User: The target is a CARDB domain-containing protein from a marine sediment metagenome: MRPQIEMKGIRWLESEDPTFEAGEVRTAIAQMTNPTAKAFSYTAELYLDVTKVATSGPIAFSLAPGETKPISFPVTMPAFEGTFPVYLDAFVGVELVGAFQATEDVTLVVTPAIIIGPITWE

The starting design is a 90-residue minibinder: MARYLVRVTDEDGDETEQVVAADEVSPSGGKIMVQGPVLVRFDDDEPPVRVTFRIDVDADDPSGVTARNSQEYKGEVRHYDVTQIERLDQ

Modelled complex:
């Protein structure tokens, strides 16, 4: 039985719009299904851009035959602005068994900050 | 970055052949991951979509390997198959 996985899309926890502050930690949730009749252990990684400017790193999980689990992918966003495609790759051992791309890119922004010192009245 | 001739097969079985500029990443185990942009038509009434494929190929014999990729499109997950046919920079 060859390993397979189905990915039903992702959503970003506590956000309907993938626009985030640079440097934030944000978590994506993906529903992962083993459509086969055999159990497998997987490693998956969610990352921004083909150069992996941000990544969850490898996340390990197992799925029984026909099982669907929500898998969490926490990502520390880089400290710079940009718009990046979102990819999710899944492996069994060293074998790539699924390669997913989300519809919405992640947009990272840097909010300007100013330090306001004490106000003095004379 | 290398150039590849790939065959892209949509969910209806329709095939296109595309020459793509792709990056090679050398994972362990005698596999090379090839990744790059391809055009895929998910809807006959819409333009094709530029997506990024990923495929694991054997370093010694990359031809004929087929990888299933998926893309979220209009609220659904759609798939396309990529067959690596020939590395063109040899």
């Amino acid at each position: 039985m060859r390993p397979q996985i189905e990915m039903k899309g992702i959503r970003w926890l506590e956000s309907e719009d993938p626009t985030f502050e640079a440097g934030e930690v944000r978590t994506a949730i993906a529903q992962m299904t083993n459509p086969t009749a055999k159990a497998f252990s997987y490693t998956a990684e969610l990352y921004l851009d083909v150069t992996k400017v941000a990544t969850s790193g490898p996340i390990a999980f197992s799925l029984a035959p026909g099982e669907t689990k929500p898998i969490s992918f926490p990502v520390t966003m880089p400290a710079f602005e940009g718009t990046f495609p979102v990819y999710l790759d899944a492996f069994v051992g060293v074998e790539l068994v699924g390669a997913f791309q989300a519809t919405e890119d992640v947009t990272l922004v840097v909010t300007p900050a100013i330090i306001i010192g004490p106000i003095t009245w004379e | 970055m290398a150039r590849y001739l790939v065959r892209v097969t949509d969910e209806d079985g329709d095939e296109t052949e595309q020459v793509v500029a792709a990056d090679e990443v050398s994972p362990s185990g005698g596999k090379i991951m090839v990744q790059g942009p391809v055009l895929v038509r998910f809807d006959d009434d819409e333009p094709p979509v530029r997506v990024t494929f990923r495929i694991d190929v054997d370093a010694d014999d990359p031809s004929g390997v087929t990888a299933r990729n998926s893309q979220e499109y209009k609220g659904e997950v759609r798939h396309y198959d990529v067959t690596q046919i020939e590395r063109l920079d040899q």

Where does it sit?

Reply: Mostly on target strands, around Y87, D89, F91 and the stretch from L96 to Q101. Binder strand 5 pairs with the backbone of target A99 and Q101, while strands 3, 4 and 6 add side chains. All structures and effects on binding here are computed, not measured.

User: Take that design as the baseline. Binder V77, on strand 6, rests against target M7, K8 and F100. What does V77L do?

Reply: Predicted affinity falls sharply. The variant has no reliable placement, so the reason is a guess: leucine may be too long for this space.

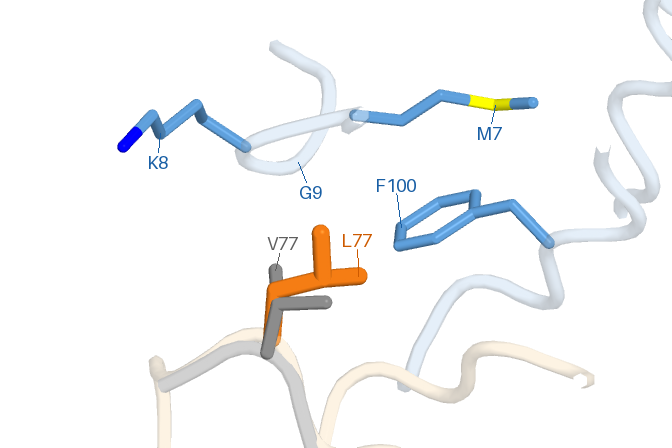
V77L is overlaid on the baseline pose near target M7, K8 and F100, with the old side chain gray, the new one orange and target residues blue. Throughout, dashed lines are the polar contacts of just the one model drawn; the description keeps to bonds found in a majority of the models.

User: Binder R54, on strand 4, forms a salt bridge with target D89, hydrogen-bonds to the F100 backbone and touches Y87 and A99. What about R54V?

Reply: It strongly underperforms in silico, and its pose is uncertain. Valine is short and uncharged, so it presumably loses both polar links.

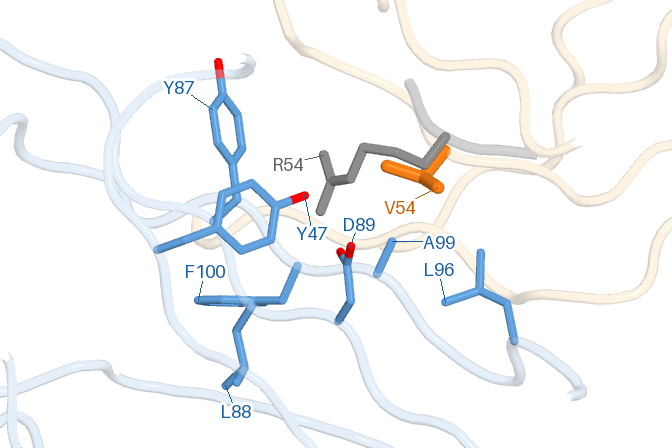
R54V is shown with target Y87, D89, A99 and F100.

User: And R54W with Q35Y, where binder Q35 on strand 3 only grazes target V50?

Reply: The predicted effect is strongly negative, with no dependable pose. Losing the salt bridge could explain it, but the two changes cannot be separated.

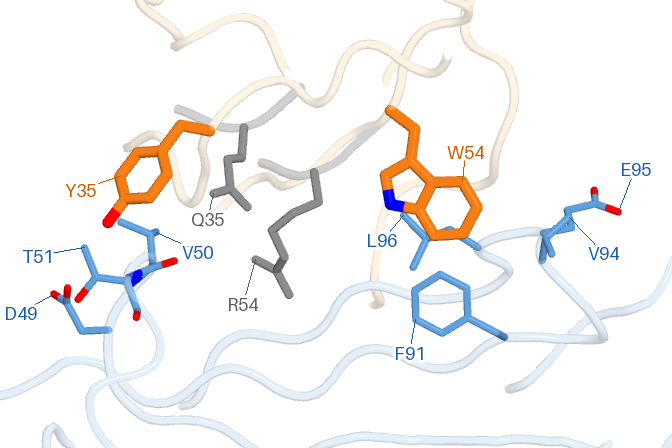
R54W and Q35Y are overlaid on the baseline pose near target V50, F91 and L96.

User: Binder E72, on strand 5, contacts target F100, A102 and T103, and its backbone hydrogen-bonds to Q101 and T103. How does E72I fare?

Reply: It is predicted to weaken binding greatly. Its contacts are unresolved, though a side chain branching so near the backbone might fit poorly here.

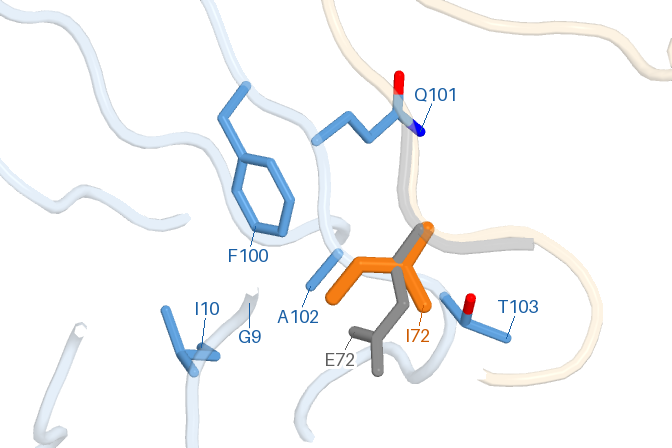
E72I is overlaid on the baseline pose beside target F100 to T103.

User: Binder V51 and N69 lightly brush target Q101 and A99, respectively. What happens with V51L and N69H?

Reply: Predicted affinity decreases. No trustworthy pose emerges, and such faint original contacts do not explain the result.

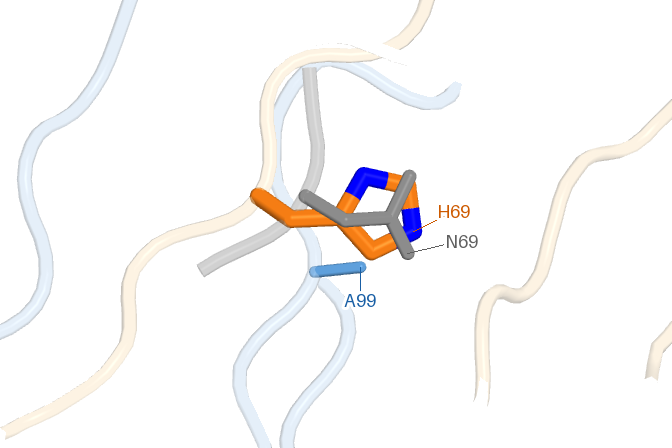
N69H is shown beside target A99.

User: What if Q35P replaces the binder glutamine near target V50?

Reply: That variant underperforms in silico by a wide margin and cannot be placed reliably. Proline lacks a backbone amide hydrogen and may distort strand 3.

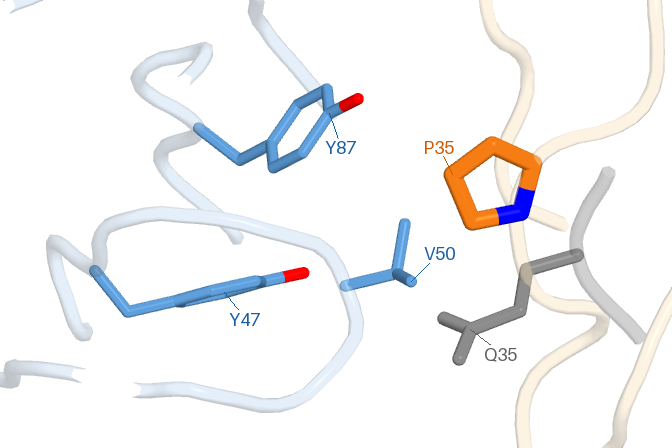
Q35P is shown with target Y47, V50 and Y87.

User: Binder E72 and V77 both lean on target F100. How about E72M with V77N?

Reply: Predicted affinity falls steeply, and the arrangement is unclear. Polar asparagine may suit the phenyl ring poorly, but either change could be responsible.

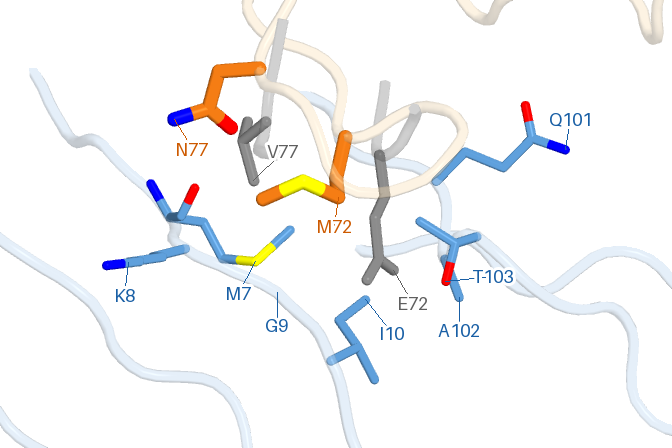
E72M and V77N are shown with target M7, K8 and Q101 to T103.

User: Binder M33, on strand 3, lies against target F91 and L96. What does M33Y do together with Q35R?

Reply: The pair is predicted to weaken binding substantially. Without a credible pose, crowding by tyrosine and an awkwardly placed charge both remain possible.

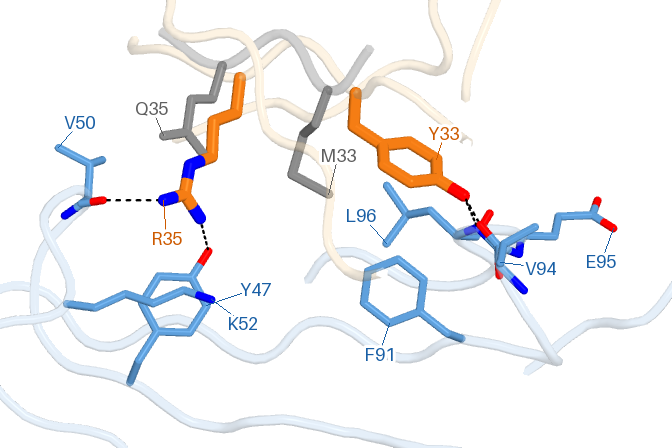
M33Y and Q35R are shown with target V50, F91 and L96.

User: Binder N69, on strand 5, only just reaches target A99. What about N69W?

Reply: The predicted effect is large and negative, and the variant's position on the target is uncertain. Bulky tryptophan might disturb the backbone pairing of neighboring binder S70.

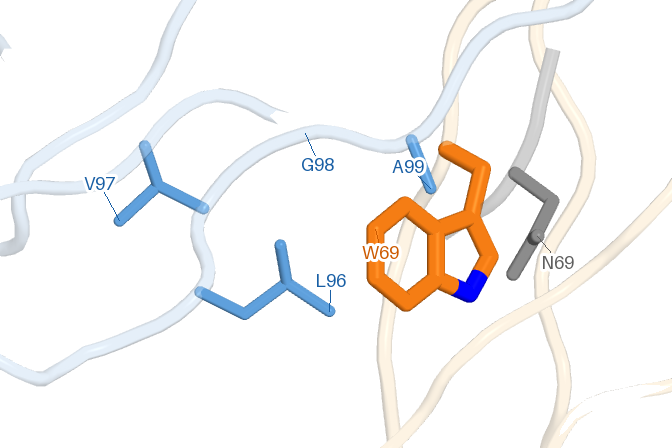
N69W is shown with target L96 to A99.

User: And Q35M, where the binder's glutamine makes a glancing contact with target V50?

Reply: Predicted affinity rises sharply, and this variant becomes the baseline. M35 nestles against target Y47, V50 and Y87, probably because a flexible, nonpolar chain suits that patch better than an amide. Elsewhere, binder A67 gains target L96 and V97, while binder M33 loses target F91, and binder E72 loses target A102 and its backbone bond to Q101.

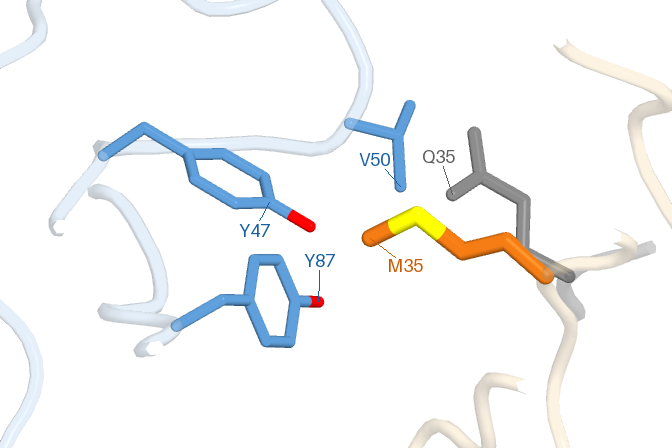
Q35M is shown with target Y47, V50 and Y87.

User: Binder T52, on strand 4, touches and hydrogen-bonds to target Y87, and its backbone bonds to Q101. Binder D56 touches target L96 and hydrogen-bonds to its backbone. What about T52Y with D56V?

Reply: The predicted effect is strongly negative. Y52 contacts target V50 and Y87 and keeps the backbone bond, and V56 still touches target L96, but both side-chain hydrogen bonds disappear. Binder M33 regains target F91, while binder A67 loses its contacts. The missing bonds may matter, though neither change is isolated.

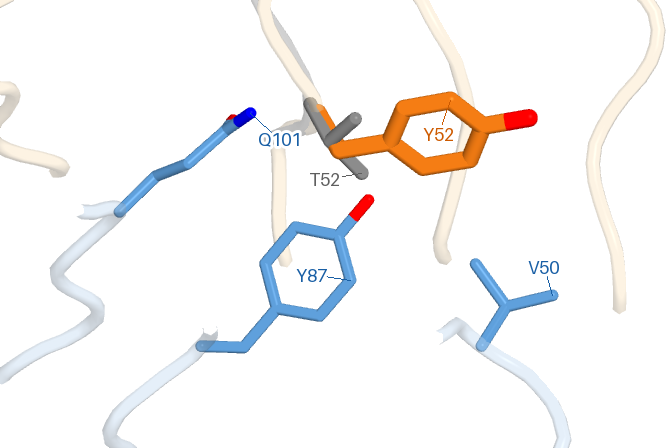
T52Y is shown with target V50, Y87 and Q101.

User: How does N69M fare, where the binder's asparagine skims target A99?

Reply: Predicted affinity decreases markedly, with no settled pose. Every larger side chain tried here accompanies a loss, which suggests limited room.

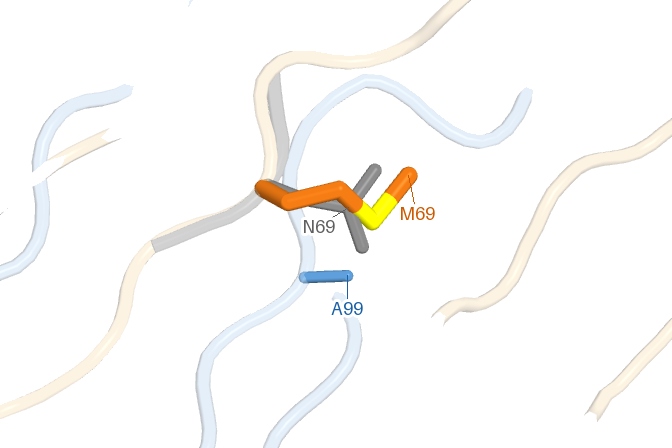
N69M is shown beside target A99.

User: Binder M35 sits against target Y47, V50 and Y87. What does M35F do?

Reply: It heavily underperforms in silico, leaving its contacts uncertain. Being nonpolar is apparently not enough: a rigid ring may not fit where methionine can bend.

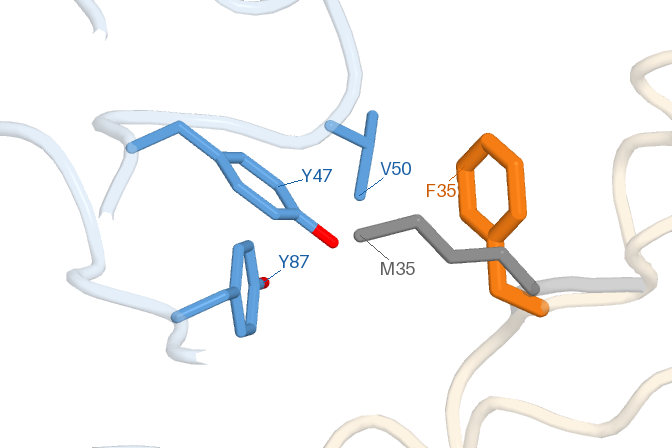
M35F is shown with target Y47, V50 and Y87.

User: Binder P27, on strand 2, hardly reaches target F91, and binder D56 bonds to the target L96 backbone. What about P27Q with D56V?

Reply: Predicted affinity increases, and both changes join the baseline. V56 gives up the hydrogen bond but lies against target F91 and L96, while Q27 stays peripheral. Binder M35 loses target Y47, and binder A67 loses target L96 and V97. Valine plausibly suits this greasy surface better than a carboxylate, though removing a strand proline may also help. This hints that T52Y is the costlier change in the earlier pairing with D56V.

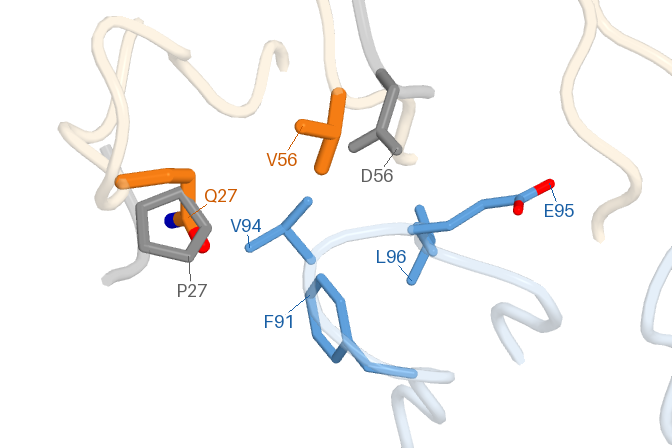
D56V and P27Q are shown with target F91, V94 and L96.

User: Binder M35 now touches target V50 and Y87. Binder Q71, on strand 5, rests on target Q101 and hydrogen-bonds to the Q101 and A102 backbone. What follows from M35R with Q71V?

Reply: The pair is predicted to weaken binding. R35 touches target V50 and bonds to its backbone but leaves Y87, and V71 only rests on target Q101. Binder E72 regains its backbone bond to target Q101, while binder D23 loses target V50. Losing methionine's nonpolar contact is one plausible cause, but Q71V may contribute.

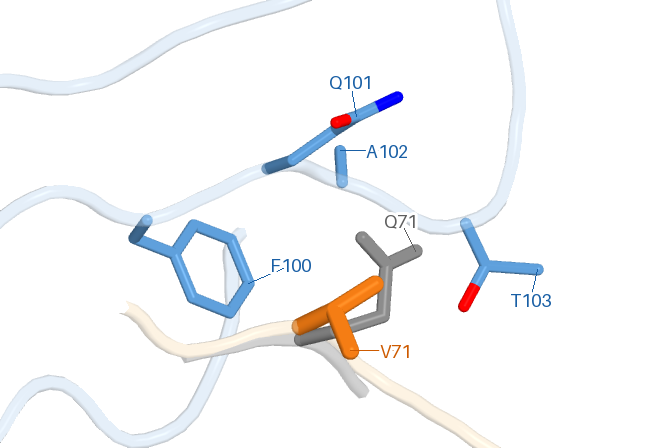
Q71V is shown with target F100 to T103.

User: And Q71F alone, replacing the same glutamine beside target Q101 and A102?

Reply: It outperforms the baseline in silico and is carried forward. F71 loses the side-chain hydrogen bonds but spreads across target Q101, A102 and T103, and binder E72 recovers its backbone bond to target Q101. The ring's broader contact probably outweighs the lost bonds.

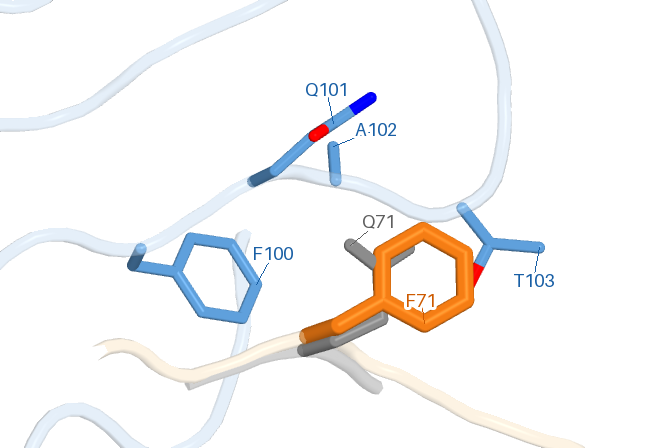
Q71F is shown with target F100 to T103.

User: On this baseline, what does R54V do to the binder's link with target Y87, D89, A99 and F100?

Reply: Predicted affinity falls sharply. V54 touches target L96 and A99, but the salt bridge, the F100 hydrogen bond and the Y87 contact are gone. Binder S70 gains a bond to target A99, while binder F71 loses target A102 and binder E72 its bond to target Q101. Arginine's reach and charge both seem important.

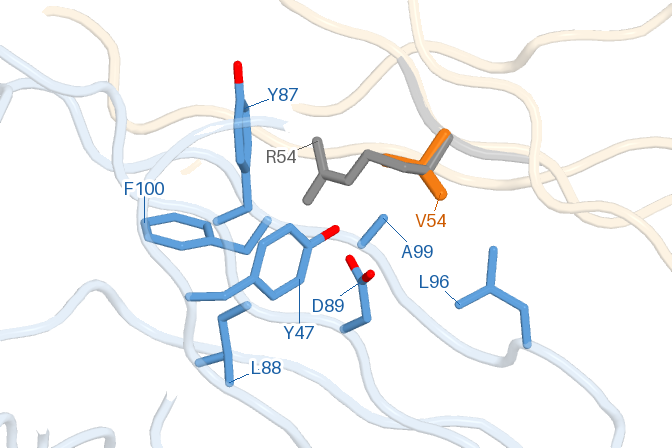
R54V is shown with target Y87, D89, L96, A99 and F100.

User: Which design ranks highest overall?

Reply: The one carrying P27Q, Q35M, D56V and Q71F, which far outperforms the start in silico and has a confidently predicted interface: MARYLVRVTDEDGDETEQVVAADEVSQSGGKIMVMGPVLVRFDDDEPPVRVTFRIVVDADDPSGVTARNSFEYKGEVRHYDVTQIERLDQ

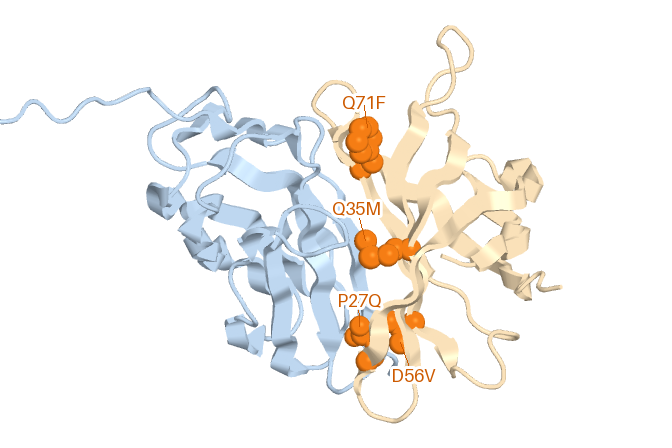
The final complex shows the target in pale blue and the binder in pale orange, with side chains that differ from the start as orange spheres.

User: What does this target want from a binder?

Reply: The predictions favor a polar center with nonpolar contacts around it. Binder R54 pairs with target D89, binder T52 hydrogen-bonds to target Y87, and binder S70 and E72 pair with the target backbone. Around them, they favor flexible methionine at binder 35 for target V50 and Y87, an aromatic ring at binder 71 for target Q101 to T103, and compact valine at binder 77 for target K8 and F100. Binder M33 and V56 cover target F91, although valine's benefit appears only alongside P27Q.

The predictions disfavor replacing binder R54 or E72, enlarging binder N69 or V77, and putting proline or a rigid ring at binder 35. Tyrosine at binder 33 or 52 and arginine at binder 35 also look unfavorable, but only on the evidence of paired changes.